# Fitting a nanobody to a DUF1659 domain-containing protein

How does a binder grip a surface where oily side chains lie among charged ones? It has to cover the hydrocarbon while leaving polar groups a partner or access to water. That is the problem at this site, formed from strands, a loop and part of a helix in a DUF1659 domain-containing protein from Peptostreptococcus russellii.

Target sequence: MANLEEKKVSLKIILNTGKIKNDKAVLETMTIKDINPTATDKDLYEIGNEIVKLQEFELVEMQKQENSSIESEE

Starting binder, a 121-residue nanobody: QVQLQESGGGLVQAGGSLRLSCAASRSLSSINAMNWYRQPPGMQRELVATIISLGITNYADSVKGRFTISRDRARNTVYLQMNSLKPEDTGVYYCNALVLTEDLRYADDYWGQGTQVTVSS

Numbering is sequential along each chain, with no antibody scheme, and CDR1 to CDR3 are the binder's variable loops. Each candidate is built on and compared with the parent sequence, the best design so far. All structures and outcomes here are computed predictions, not laboratory measurements.

## 1. Met34→Val

Q: Does Met34→Val cost us anything in predicted binding?

A: No cost; modelled binding holds about level. Neither methionine nor the shorter valine keeps in contact with the target from this CDR1 position, which may explain the indifference. We keep the parent sequence.

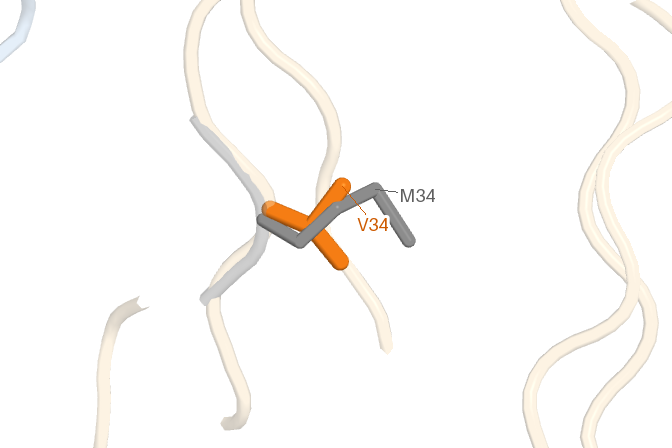
Met34→Val, with the old side chain gray and the new one orange; target residues, blue in close-ups, are too distant to appear here. In every panel, a dashed line is a polar contact in that particular model; the text follows the consensus of the predictions, so the two can differ.

## 2. Arg105→Ser

Q: Does Arg105→Ser impair predicted binding?

A: No; it is left essentially intact. Both residues hydrogen-bond from the CDR3 backbone to the backbone of target Leu27, a link that needs no arginine side chain. Binder Leu100 loses its contact with target Leu27 at no evident cost. Without a gain, Arg105 stays.

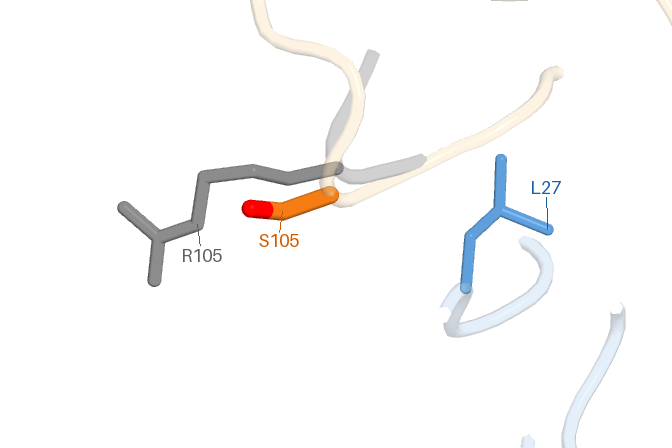
Arg105→Ser beside target Leu27.

## 3. Ala107→Ile

Q: Is Ala107→Ile predicted to be deleterious to binding?

A: Yes, severely. In CDR3, Ala107 makes a backbone hydrogen bond to target Ala25 and rests its methyl group on target Leu27. With isoleucine, the binder cannot be placed reliably. A bulky, branched side chain may not fit where the backbones come so close. Alanine stays.

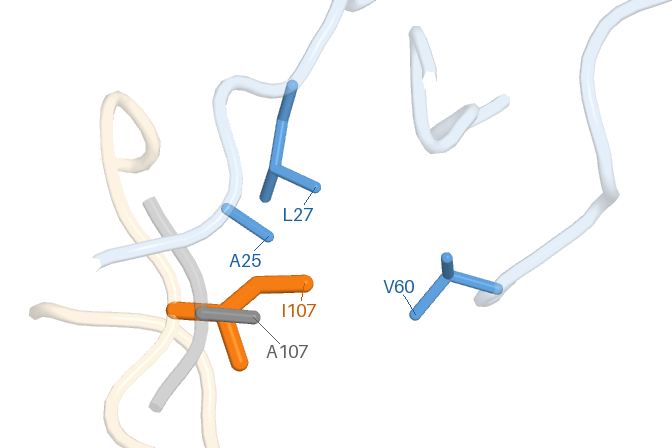
Ala107→Ile with target Ala25, Leu27 and Val60.

## 4. Ile56→Met and Ala107→Val

Q: Do Ile56→Met and Ala107→Val cost us any predicted binding?

A: Yes, a great deal, and we keep neither. In the parent sequence, Ile56 of CDR2 lies against target Tyr45 and Leu59, while Ala107 meets target Ala25 and Leu27. The candidate yields no trustworthy complex, and this pair alone cannot tell us which mutation is responsible.

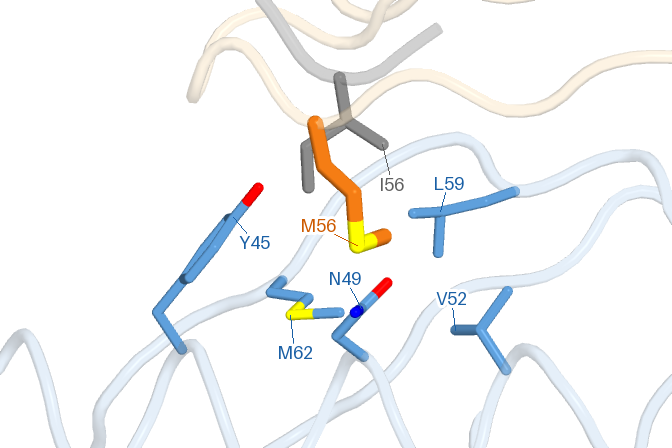
Ile56→Met among target Tyr45, Asn49, Val52, Leu59 and Met62.

## 5. Ala107→Met

Q: Does Ala107→Met impair modelled binding?

A: Yes, it is impaired, and the binder shifts. Methionine reaches target Ile14, Leu27, Val60 and Glu61 but gives up the backbone bond to target Ala25. The binder's framework gains contacts with target Asn16, Gly18 and Ile20, while its Ile56 leaves target Leu59 and its Leu100 leaves target Ile14 and Leu27. The flexible side chain seems to find room only by rearranging the interface, so we drop it.

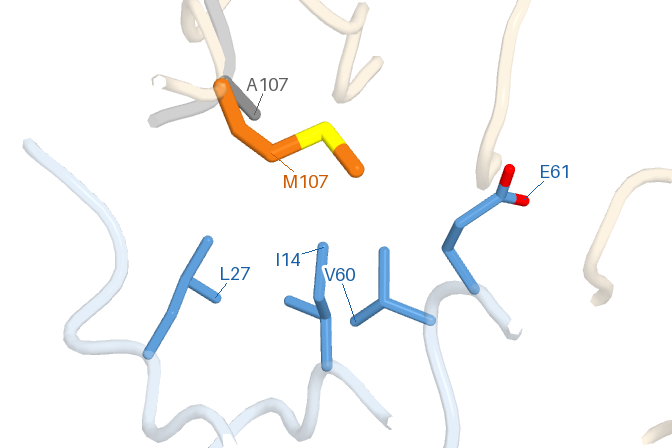
Ala107→Met, with the old binder laid onto the new pose, near target Ile14, Leu27, Val60 and Glu61.

## 6. Ala107→Val

Q: Is Ala107→Val alone deleterious to predicted binding?

A: Yes, strongly. No dependable binding arrangement emerges, so valine is enough to account for candidate 4, leaving Ile56→Met unjudged. Valine and isoleucine both branch right beside the backbone, which plausibly crowds target Ala25 and Leu27 more than methionine does. We retain alanine.

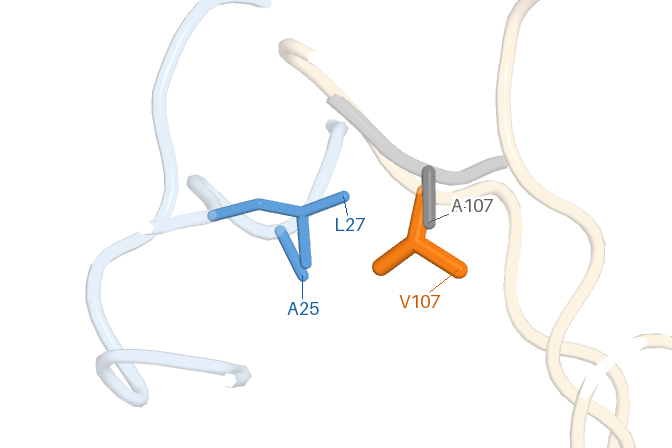
Ala107→Val beside target Ala25 and Leu27.

## 7. Ile56→Asn and Thr101→Asn

Q: Do Ile56→Asn and Thr101→Asn cost us anything in predicted binding?

A: No, the candidate is predicted to gain binding. Asn56 preserves isoleucine's contacts with target Tyr45 and Leu59 and adds hydrogen bonds to Tyr45 and Asn49 on the target helix. An amide can both donate and accept such bonds, which suits these partners. Position 101, in CDR3, only grazes target Lys24 before and after.

The contacts suggest Asn56 as the cause, but neither mutation is tested alone. Both enter the parent sequence.

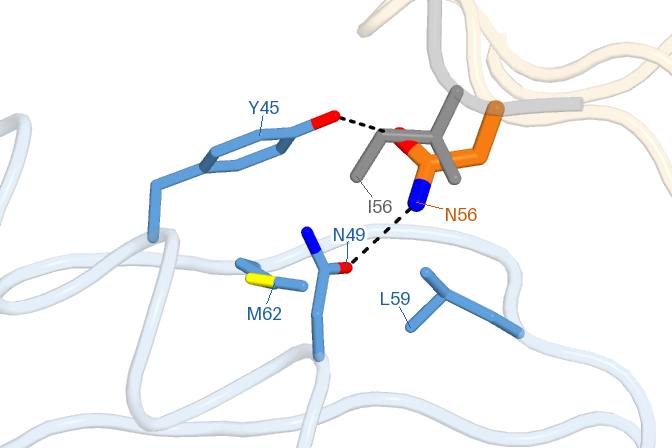
Ile56→Asn with target Tyr45, Asn49, Leu59 and Met62.

## 8. Ile52→Tyr and Tyr106→Gln

Q: Do Ile52→Tyr and Tyr106→Gln impair predicted binding?

A: Yes, badly, and the binder's placement becomes uncertain. Ile52 in CDR2 normally sits on target Leu59 and Val60, and Tyr106 in CDR3 lies against target Lys21, Lys24 and Val26. Adding a ring at 52 may crowd the strand, while removing one at 106 may uncover the lysines' hydrocarbon stems. Either could be responsible, and neither is kept.

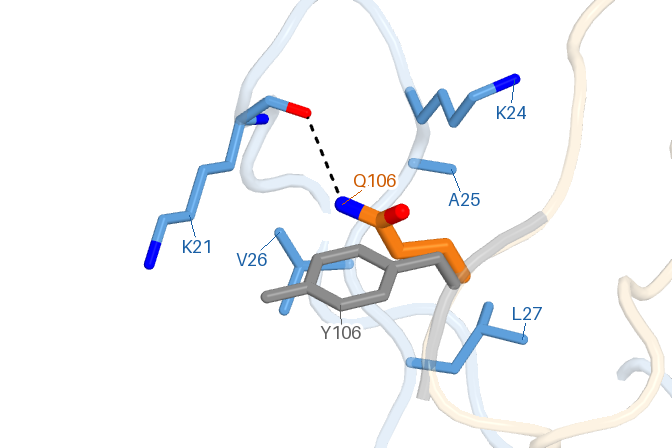
Tyr106→Gln with target Lys21, Lys24, Ala25, Val26 and Leu27.

## 9. Asn32→Lys and Leu98→Arg

Q: Are Asn32→Lys and Leu98→Arg deleterious to modelled binding?

A: Yes, highly. In the parent sequence, Asn32 of CDR1 hydrogen-bonds to target Glu61, and Leu98 of CDR3 leans on target Asn16. Lysine near glutamate looks attractive, yet no reliable complex results. Long, charged side chains may be hard to bury here, though we cannot separate their effects. Both are discarded.

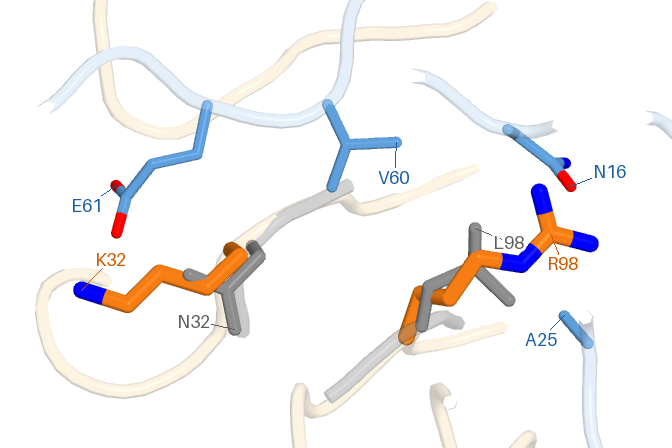
Asn32→Lys and Leu98→Arg near target Asn16, Ala25, Val60 and Glu61.

## 10. Ile52→Leu and Asp109→Asn

Q: Do Ile52→Leu and Asp109→Asn cost us any predicted binding?

A: Yes, some is lost. Leu52 still meets target Leu59 and Val60, and Asn109 in CDR3 settles against target Lys24 and Ala25, which aspartate only brushes. However, binder Leu54 loses target Tyr45 and Met62, and binder Asn56 loses its bond to target Asn49. Those losses hint at a disturbed CDR2, without isolating the cause. The parent sequence stands.

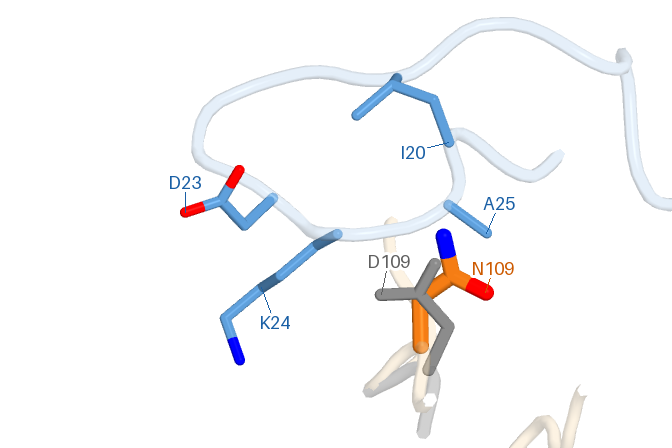
Asp109→Asn near target Ile20, Asp23, Lys24 and Ala25.

## 11. Leu100→Ile

Q: Does Leu100→Ile impair computed binding?

A: No; it stays about the same. Isoleucine keeps this CDR3 position's contacts with target Ile14, Val60 and Glu61 and adds target Leu27, while binder Leu104 slips off target Ile14. Either isomer appears to suit this largely oily patch. Leucine stays.

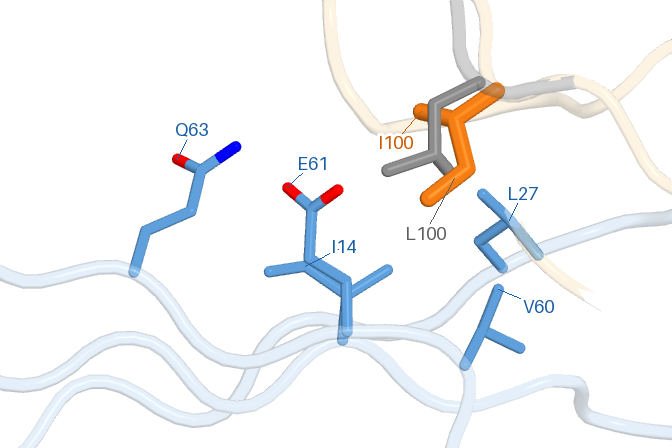
Leu100→Ile among target Ile14, Leu27, Val60, Glu61 and Gln63.

## 12. Leu54→Asn and Leu100→Thr

Q: Are Leu54→Asn and Leu100→Thr predicted to be deleterious?

A: Yes, by a wide margin. Leu54 in CDR2 covers target Tyr45 and Met62, whereas asparagine scarcely reaches the methionine. Thr100 trades target Ile14, Val60 and Glu61 for Leu27. Binder Ala33 and Ile52 gain contacts, but binder Asn58 loses its hydrogen bond to target Glu58. Reduced hydrophobic cover is a likely cause, at either position or both. We keep the leucines.

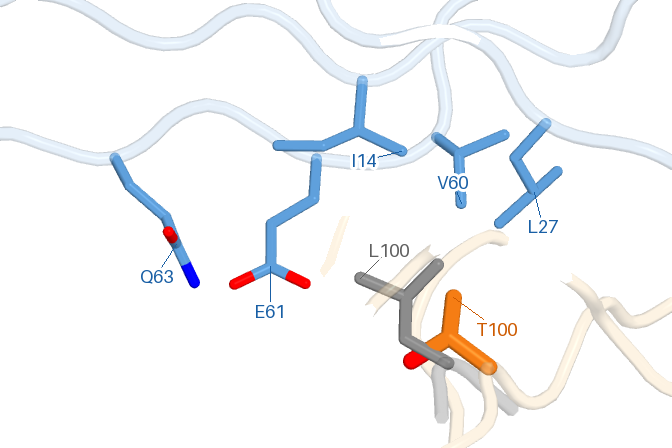
Leu100→Thr among target Ile14, Leu27, Val60, Glu61 and Gln63.

## 13. Asp109→Gln

Q: Does Asp109→Gln cost us anything in predicted binding?

A: No, modelled binding improves. Both residues merely skim target Ile20, Asp23, Lys24 and Ala25, so the contacts do not explain the gain. Removing a negative charge near target Asp23 might help, although the target's Lys24 is also close, and candidate 10 removes that charge too, alongside another mutation, yet fares worse. Gln109 joins the parent sequence.

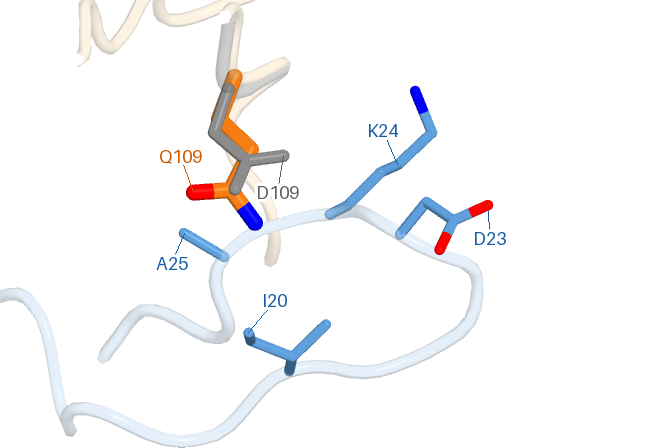
Asp109→Gln near target Ile20, Asp23, Lys24 and Ala25.

## 14. Ile52→Met

Q: Does Ile52→Met impair predicted binding?

A: Yes, greatly. Methionine still touches target Leu59 and Val60, and binder Leu104 gains a backbone hydrogen bond to target Thr29. But binder Leu54 parts from target Met62, and binder Asn56 from target Asn49 and Leu59. The side chain's shape at 52 may govern how its CDR2 neighbours sit. Isoleucine stays.

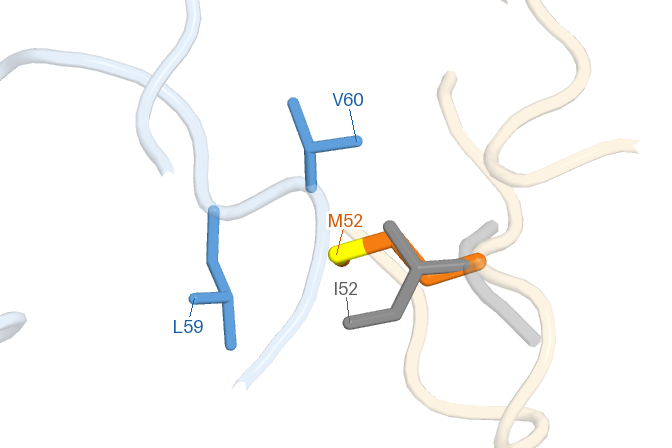
Ile52→Met beside target Leu59 and Val60.

## 15. Ile52→Trp and Ala107→Gln

Q: Are Ile52→Trp and Ala107→Gln deleterious to predicted binding?

A: Yes, severely, with no credible placement of the binder. Tryptophan brings a large ring to where isoleucine meets target Leu59 and Val60, and glutamine lengthens the side chain beside target Ala25 and Leu27. Crowding is plausible at both places, and neither mutation goes forward.

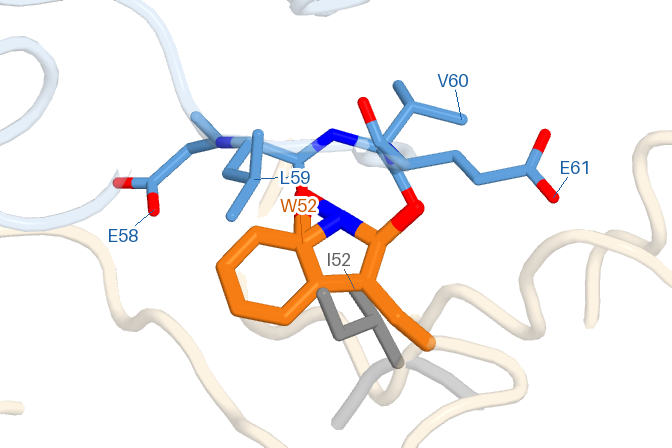
Ile52→Trp with target Glu58, Leu59, Val60 and Glu61.

## 16. Ile52→Val

Q: Does Ile52→Val cost us any modelled binding?

A: Yes, it does. Valine touches the same target residues, Leu59 and Val60, so the contacts alone give no reason. It keeps isoleucine's branching but is one carbon smaller, and may fill the space less completely. The parent sequence is unchanged.

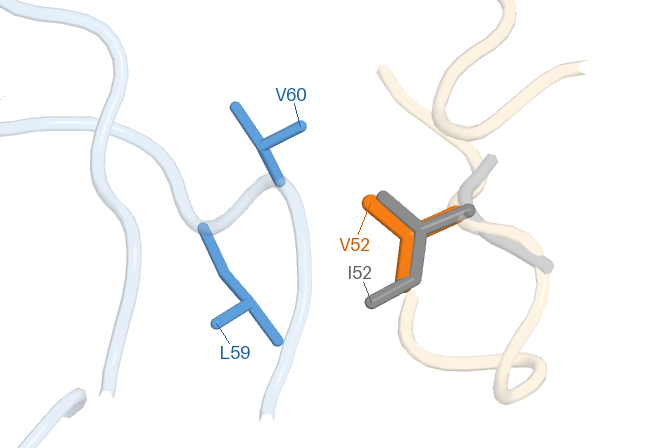
Ile52→Val beside target Leu59 and Val60.

## 17. Leu98→Asn

Q: Does Leu98→Asn impair predicted binding?

A: Yes, it is impaired. Leucine rests against target Asn16, which asparagine hardly reaches. Binder Leu100 and Gln109 pick up target Leu27 and Ala25 respectively, but binder Asn32 loses its bond to target Glu61. Leucine's bulk appears more useful than an amide, even opposite a polar residue, and we retain it.

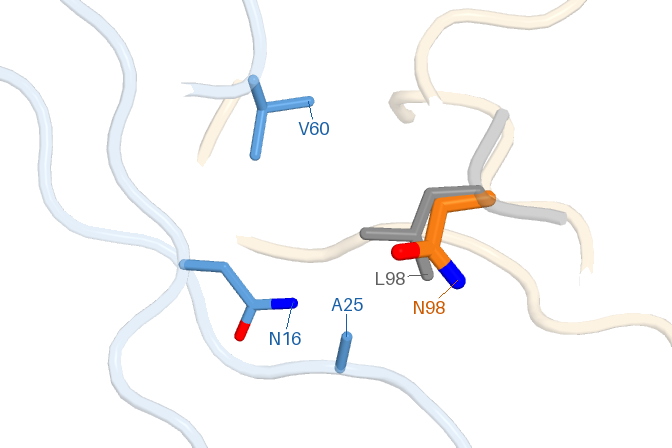
Leu98→Asn with target Asn16, Ala25 and Val60.

## 18. Asn32→Leu

Q: Is Asn32→Leu predicted to be deleterious to binding?

A: Yes, strongly. Leucine lies against target Val60 and Glu61 but cannot replace asparagine's hydrogen bond to that glutamate, which may leave a charge covered and unpartnered. Binder Leu47 also loses target Glu58, and binder Asn56 no longer nestles against target Tyr45 and Leu59. Asn32 stays.

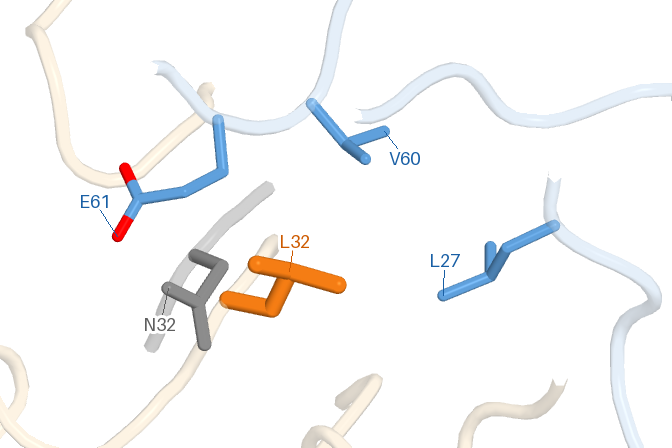
Asn32→Leu with target Leu27, Val60 and Glu61.

## What this target wants from a binder

The best design is candidate 13, carrying Ile56→Asn, Thr101→Asn and Asp109→Gln. It is predicted to bind far better than the starting nanobody, and its interface is modelled with confidence.

Final sequence: QVQLQESGGGLVQAGGSLRLSCAASRSLSSINAMNWYRQPPGMQRELVATIISLGNTNYADSVKGRFTISRDRARNTVYLQMNSLKPEDTGVYYCNALVLNEDLRYADQYWGQGTQVTVSS

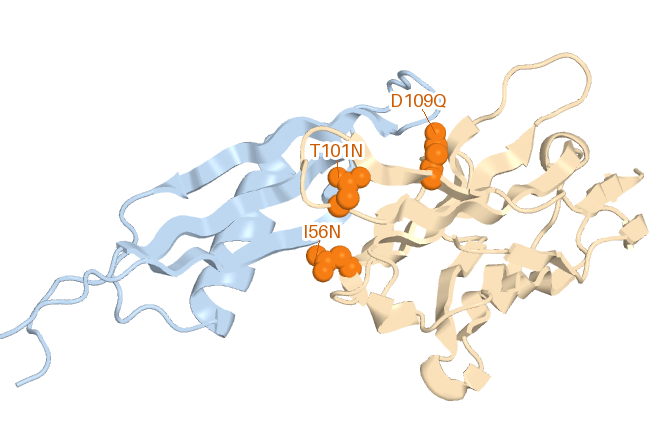
The whole final complex, with the target pale blue, the binder pale orange and the side chains that differ from the start as orange spheres.

The predictions favor a closely fitted hydrophobic centre. Binder position 52 prefers isoleucine against target Leu59 and Val60, and position 100 takes leucine or isoleucine over target Ile14 and Val60. Leucine is preferred to asparagine at binder position 98, and is worth keeping at 54, though that evidence comes from a paired mutation.

In CDR3, they favor alanine at 107, where the backbone pairs with target Ala25, while position 105 bonds through its backbone with either arginine or serine. Binder Tyr106 covers the target's lysines and binder Asp108 forms a salt bridge with target Lys24, though neither is tested alone. Glutamine is preferred to aspartate at 109, for uncertain reasons.

Around the centre, the favored design offers amides to polar partners: Asn32 to target Glu61, Asn58 to target Glu58, and Asn56, introduced together with Asn101, to target Tyr45 and Asn49. The predictions argue against enlarging binder Ala107, resizing Ile52, making the contacting leucines polar, or exchanging the hydrogen bond of Asn32 for an oily contact.